User: The target is a helix-hairpin-helix domain-containing protein from a Gammaproteobacteria bacterium.

Target sequence: MKLISQSAVLATFLFSATLNASPVNINTASASDIAKSLSGIGMSKAQQVVKYRQKNGNFQNAADIVLVKGIGSSTYEKNKADILIK

Starting minibinder: NKKMLKRYRRIVRYAERFIKRVEQMQNGGDDDAEMAQLKRRMKKVIEKMKDSIEIVEQNPDDEEEVKNLKIYNPILRRFVRRLRRLRRRRRRRQ

Folding the sequences together gives this model.
Amino acid sequence: MKLISQSAVLATFLFSATLNASPVNINTASASDIAKSLSGIGMSKAQQVVKYRQKNGNFQNAADIVLVKGIGSSTYEKNKADILIK
Amino acid sequence: NKKMLKRYRRIVRYAERFIKRVEQMQNGGDDDAEMAQLKRRMKKVIEKMKDSIEIVEQNPDDEEEVKNLKIYNPILRRFVRRLRRLRRRRRRRQ
Repeated sequence: MKLISQSAVLATFLFSATLNASPVNINTASASDIAKSLSGIGMSKAQQVVKYRQKNGNFQNAADIVLVKGIGSSTYEKNKADILIK
Repeated sequence: NKKMLKRYRRIVRYAERFIKRVEQMQNGGDDDAEMAQLKRRMKKVIEKMKDSIEIVEQNPDDEEEVKNLKIYNPILRRFVRRLRRLRRRRRRRQ
């Protein structure tokens, strides 16, 4: 009983730890998807992300998003687990 | 913080001088697209680092701007290394 109960709790906890919000690839996703996926990044800032990569090329690291106008370290730190580049 | 700011000022100055050297060697600005994009990215990071350095200099307890510098520094160093690689590649072709 204990081992089965402990394993069921662990498996349930691991499934619950999988994110509801989809991580988003900032090199390929639309502005709409970026805005839906990242906290503190609305449509205007998401459009700036897309404009930045179109003008400057793909992001090489997730942290490079801070180079986008209106996105600073607080927004990056809040979202860094959800910011994908590949 | 004084030693940290001194190191950040040093990398910024180095990166600015390196960009100028690369631009002077091009004789009329015949850049490939990769080098032009990289120089633009470097100038943006340099601008952000200079602004953050000035704020931290005036407000040493500004944790947000210190965190910004800690994020900007490795970005700038990576761009410097990449620009150095592109310059070597271009030199071999000439």

All structures and binding effects here come from predicting complexes and scoring their interfaces, not from measurement. What does the binder mutation R41Q do?

Reply: R41Q ranks higher than the start and becomes the best design so far. The starting binder has no reliable placement on the target, whereas this candidate docks with Gln41, in helix 2, hydrogen-bonded to target Tyr52. A shorter, neutral amide may fit there more easily than arginine.

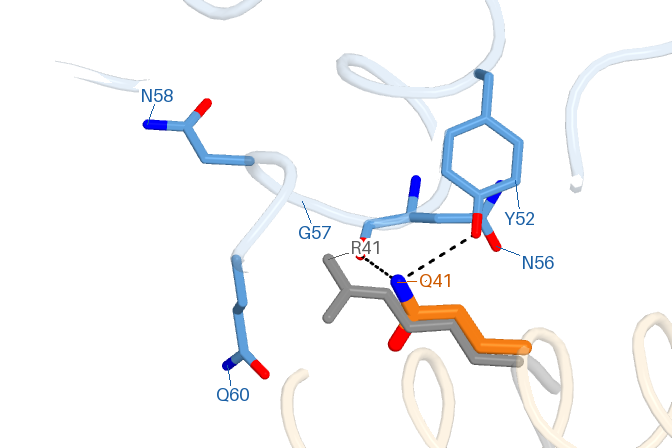
R41Q near target Tyr52, Asn56 and Asn58, with the old side chain gray, the new one orange and target residues blue. Each close-up shows one of several predicted models, with close polar atoms joined by dashes; the text goes by what most predictions agree on, which may be fewer bonds.

User: What happens on adding E64D/K67D?

Reply: The calculation disfavors the pair, so it is dropped. In helix 3, binder Glu64 hydrogen-bonds to target Ser73, and binder Lys67 lies against target Glu77. With aspartates, the docking becomes uncertain. Their shorter reach could matter, but the two effects cannot be separated here.

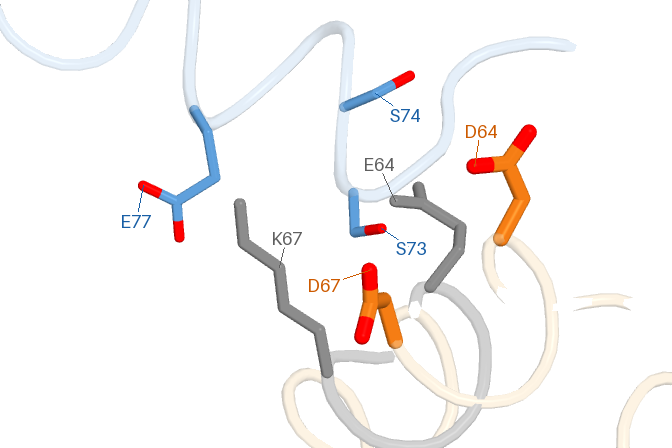
E64D/K67D beside target Ser73, Ser74 and Glu77.

User: And K48Q/R78E?

Reply: This candidate ranks far lower and is discarded. Beforehand, binder Lys48 in helix 2 rests on target Leu67, while binder Arg78 in helix 3 meets target Asn61 and forms a salt bridge with target Asp64. Afterward, no convincing complex emerges. Putting glutamate near that aspartate may cause repulsion, though K48Q could also contribute.

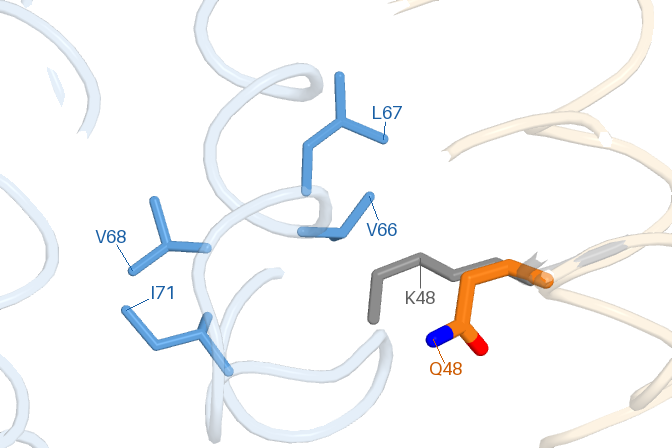
K48Q, overlaid on the earlier design's pose, near target Val66 and Leu67.

User: How does K44I fare?

Reply: K44I is predicted to strengthen binding and is kept. In helix 2, the lysine touches target Tyr52 and Leu67; the isoleucine touches target Tyr52 and Asn56. A branched hydrophobic side chain plausibly suits the aromatic ring. The gain comes even though binder Gln41 loses its hydrogen bond and binder Lys67 leaves target Glu77.

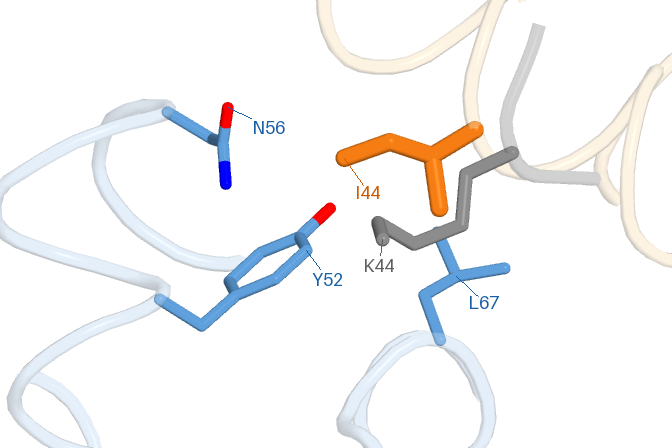
K44I among target Tyr52, Asn56 and Leu67.

User: What about K48N/R78H?

Reply: It is far inferior by the score, so the K44I design stays. Binder Asn48 hydrogen-bonds to the backbone of target Leu67 instead of packing against that residue. Binder His78 bonds to target Gln60, giving up arginine's links to target Asn61 and Asp64. New contacts from binder Glu64 and Tyr72 apparently cannot make up for the lost packing and charge pairing.

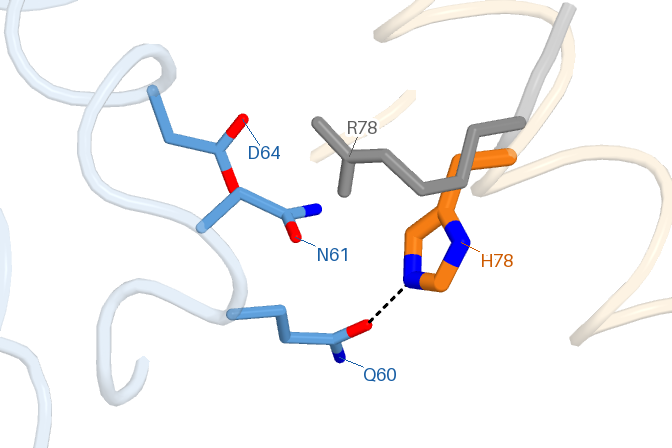
R78H with target Gln60, Asn61 and Asp64.

User: What does I71V do?

Reply: I71V ranks about the same and is not adopted. Valine, though smaller, still reaches from helix 3 to target Val66 and Ser73, which may explain the tolerance. Elsewhere, binder Gln41 regains its bond to target Tyr52, while binder Ile44 leaves that residue and binder Glu64 loses its bond to target Ser73.

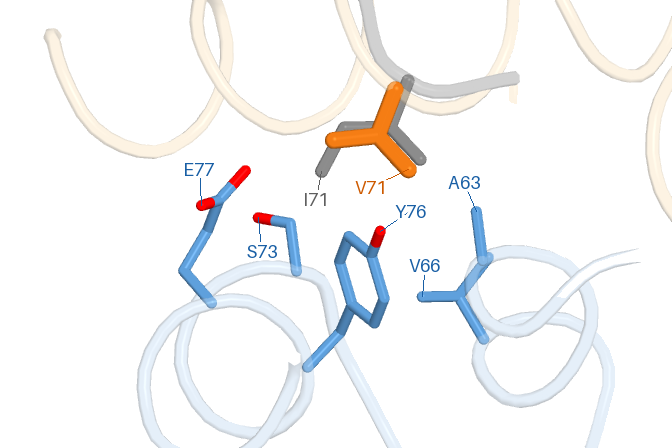
I71V facing target Val66, Ser73 and Tyr76.

User: How does Q37N/K67D compare?

Reply: The calculation favors it, and both mutations carry forward. In helix 2, binder Gln37 touches target Asn56 and Gly57, while Asn37 keeps only the former. Binder residue 67 just grazes target Ser73 either way. Binder Arg40 gains contacts with target Lys55 and Asn56, and binder Gln41 bonds to target Tyr52, as binder Glu64 loses its bonds to target Ser73 and Ser74. Helix 2 may be better seated, but neither mutation can be credited alone.

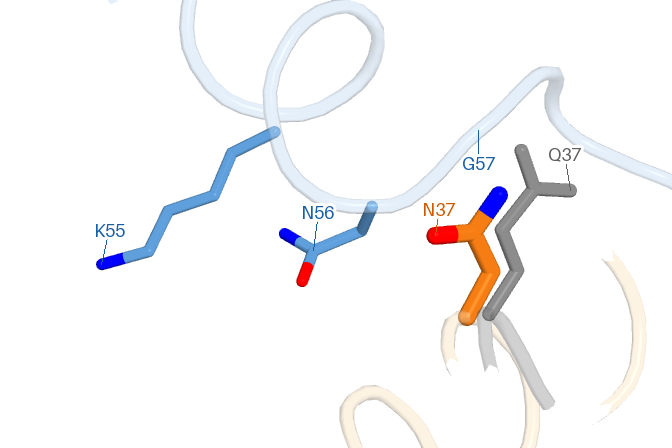
Q37N next to target Lys55, Asn56 and Gly57.

User: And L69A/I71L?

Reply: This pair is superior by the score and gives the new best design so far. Binder position 69, in helix 3, has no lasting target contact before or after. At binder position 71, packing shifts from target Val66 and Ser73 to Ser73 and Tyr76. Leucine's different branching may help it reach the ring, although L69A could act indirectly.

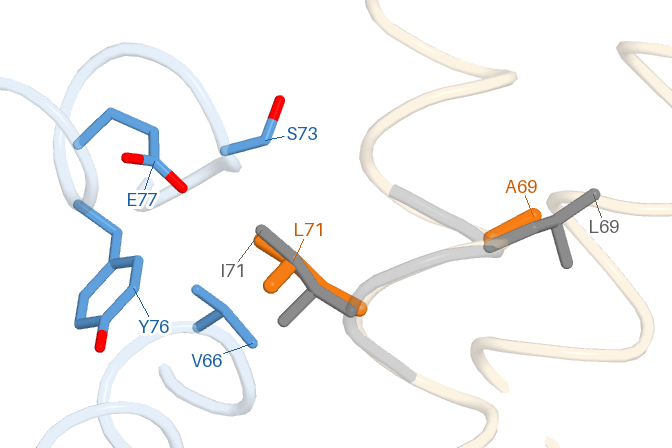
L69A/I71L with target Val66, Ser73 and Tyr76.

User: What comes of N27A?

Reply: The ranking is essentially unchanged, and the binder keeps Asn27. Neither side chain at this loop position engages the target, which probably explains the indifference.

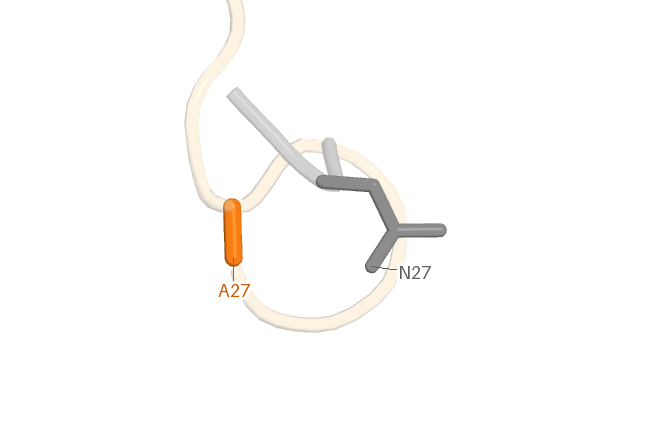
N27A, with no target residue near enough to draw.

User: And R91I?

Reply: R91I comes out about level by the score and is left out. This part of helix 3 lies away from the target, so replacing a charge with a hydrophobic group alters no steady contact.

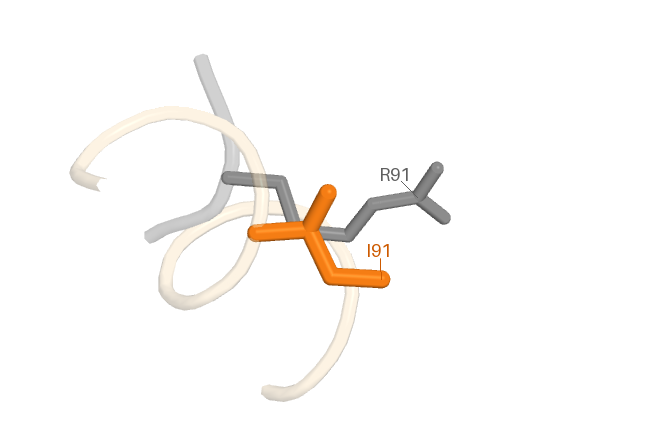
R91I, with the target too distant to appear.

User: What is the effect of N68D/Y72W?

Reply: It is predicted to weaken binding greatly and is rejected. In helix 3, binder Asn68 hydrogen-bonds to target Ser73, including its backbone, and binder Tyr72 leans on target Val66. The candidate has no dependable binding arrangement. Aspartate lacks asparagine's hydrogen-bond donor and tryptophan adds bulk, so either could be responsible.

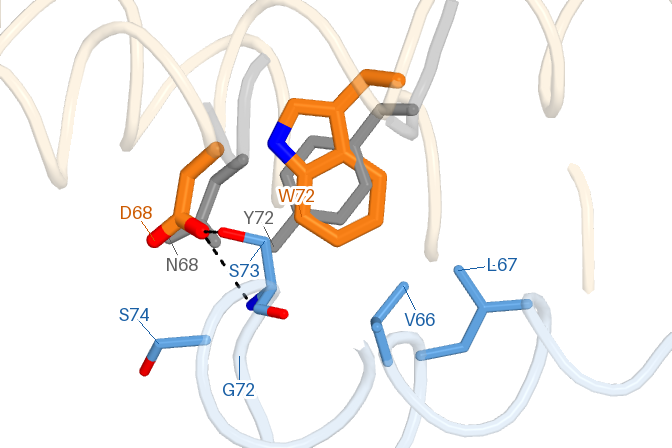
N68D/Y72W near target Val66, Leu67 and Ser73.

User: How about Y72L/F79K?

Reply: Y72L/F79K ranks higher, and both are retained. In helix 3, binder Phe79 lies against target Asp64 and Leu67; Lys79 instead forms a salt bridge with that aspartate and a hydrogen bond to target Gln60. Binder Leu72 only brushes target Val66 and Leu67, where tyrosine packs against the valine. Binder Ile75 also settles on target Asp64, while binder Gln41 loses its bond to target Tyr52. An amine plausibly suits the acidic patch better than a phenyl ring, but F79K is not tested alone.

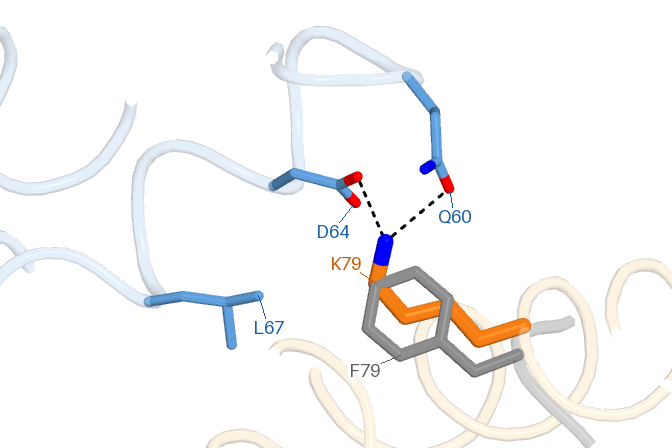
F79K beside target Gln60, Asp64 and Leu67.

User: What does L71Y/K79R give?

Reply: It is strongly disfavored by the calculation, so the binder keeps Leu71 and Lys79. The leucine nestles among target Val66, Ser73 and Tyr76, and the lysine holds target Gln60 and Asp64. With both replaced, the binder cannot be placed reliably. The positive charge is preserved, so size or geometry at either site may be the problem.

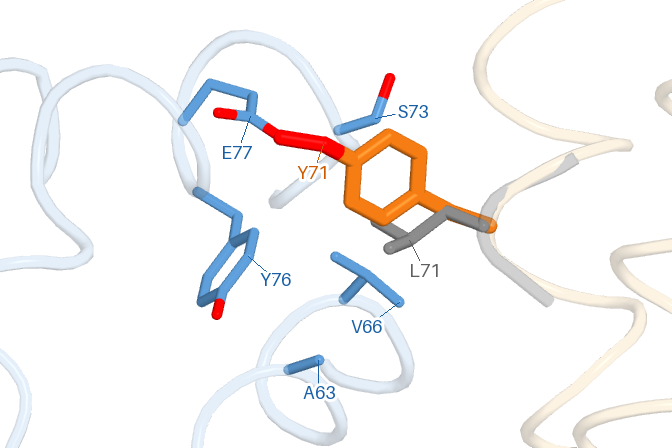
L71Y with target Val66, Ser73 and Tyr76.

User: And K3R/N27A?

Reply: The calculation shows no real preference, and neither is kept. Binder position 3 in helix 1 and loop position 27 make no persistent target contact with either the old or the new side chains.

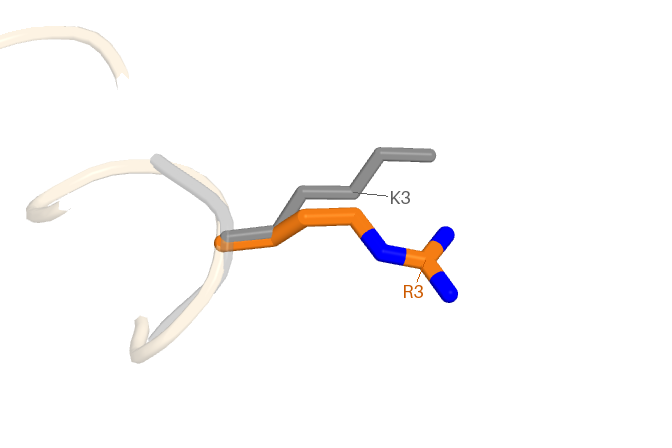
K3R, with no target residue in drawing range.

User: How does K48L do?

Reply: K48L ranks far lower, so lysine stays. Both side chains pack against target Leu67, although binder Ile75 loses its contact with target Asp64. These contacts do not fully explain so large a drop. Lysine's length or charge may help position the binder in a way leucine cannot.

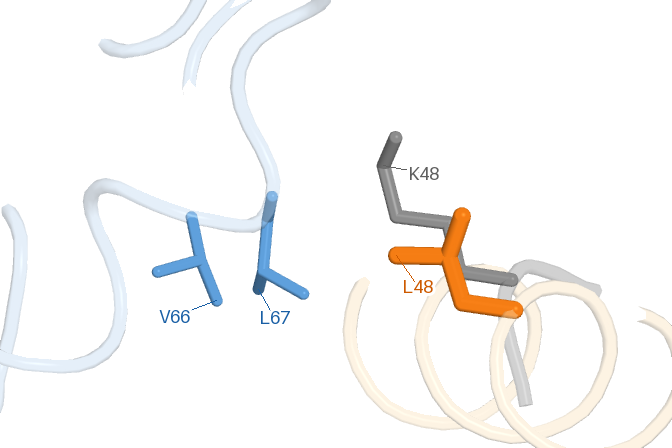
K48L next to target Val66 and Leu67.

User: What about E47Q?

Reply: Predicted binding hardly changes, and the binder retains Glu47. Despite neighboring Lys48 in helix 2, this position has no steady partner on the target as either acid or amide.

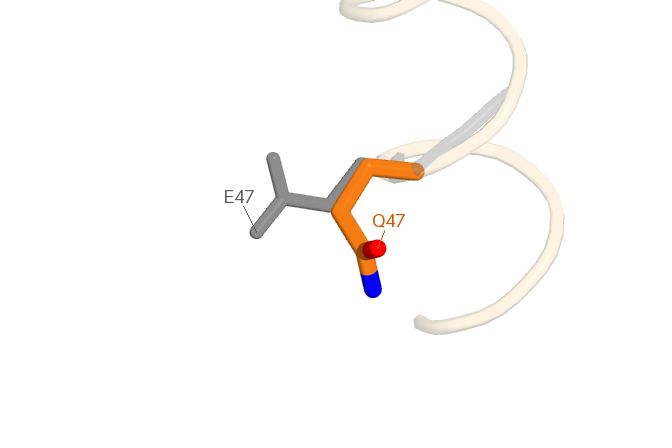
E47Q, with no target residue close enough to show.

User: And R21E?

Reply: It ranks about even with the best design so far and is not carried forward. The charge reversal falls in helix 1, away from the interface, where it presumably has little to disturb.

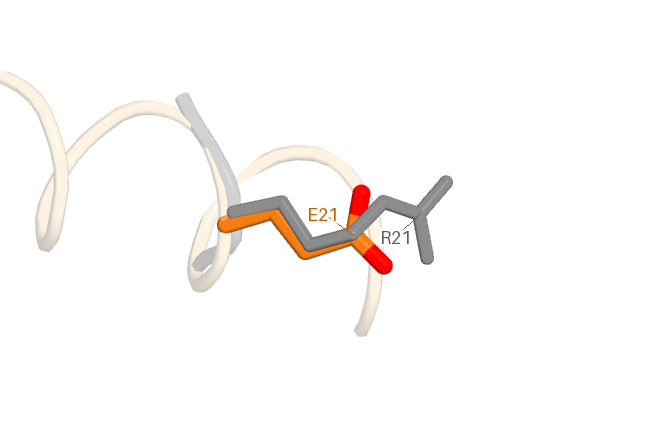
R21E, with no nearby target residue to display.

User: What happens with I44T/L71F?

Reply: By the score, this candidate is far inferior, and it is set aside. Binder Thr44 keeps isoleucine's contact with target Leu67 but loses target Tyr52. Binder Phe71 keeps leucine's partners and adds target Ala63. Meanwhile, binder Asn37 leaves target Gly57 and binder Ile75 leaves target Asp64. Threonine may offer too little nonpolar surface, or the larger ring may shift the helices.

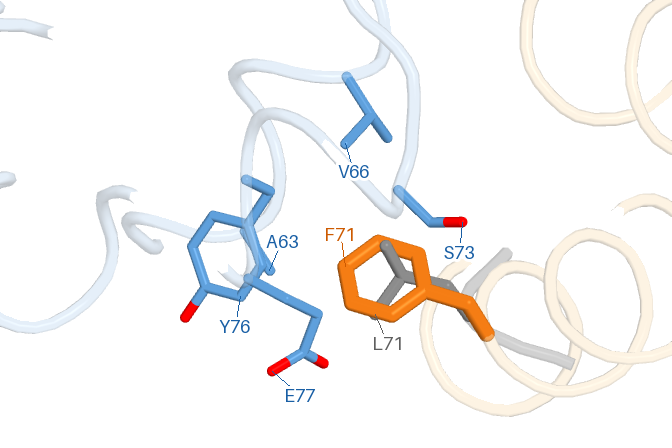
L71F among target Ala63, Val66, Ser73 and Tyr76.

User: Which design is best overall, and what does this target want from a binder?

Reply: The best carries Q37N/R41Q/K44I/K67D/L69A/I71L/Y72L/F79K. It ranks far higher than the start, and its interface is predicted with confidence.

Final sequence: NKKMLKRYRRIVRYAERFIKRVEQMQNGGDDDAEMANLKRQMKIVIEKMKDSIEIVEQNPDDEEEVDNAKLLNPILRRKVRRLRRLRRRRRRRQ

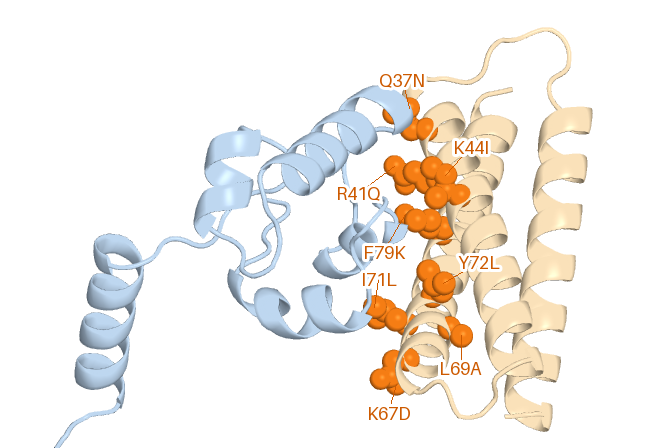
The final complex, with the target pale blue, the binder pale orange and side chains that differ from the start as orange spheres.

The predictions favor a binder whose helices 2 and 3 combine hydrophobic packing with well-placed polar groups. On helix 2, binder Asn37 rests on target Asn56 and Gly57, Arg40 hydrogen-bonds to the backbone of target Lys55, and the neutral amide of Gln41 bonds to the backbone of target Asn56 and Asn58. Hydrophobic Ile44 of the binder covers target Tyr52 and, with binder Val45 and the long chain of Lys48, surrounds target Leu67. Single mutations support the choices at binder positions 41, 44 and 48.

On helix 3, the favored design uses an amide, Asn68, to bond to target Ser73, and a medium aliphatic residue, Leu71, to fit against target Val66, Ser73 and Tyr76. Binder Ile75 covers target Ala63 and Asp64. Positive side chains flank that aspartate: binder Arg78 bonds to target Asn61, while binder Lys79 forms the salt bridge and bonds to target Gln60.

The predictions argue against replacing binder Lys48, even with a hydrophobic residue. They also disfavor candidates with an aromatic at binder position 71, threonine at 44, aspartate at 64 or 68, tryptophan at 72, glutamate or histidine at 78, or arginine at 79, though each of those warnings rests on paired mutations. The changes tried away from the interface, at binder positions 3, 21, 27, 47 and 91, make little predicted difference.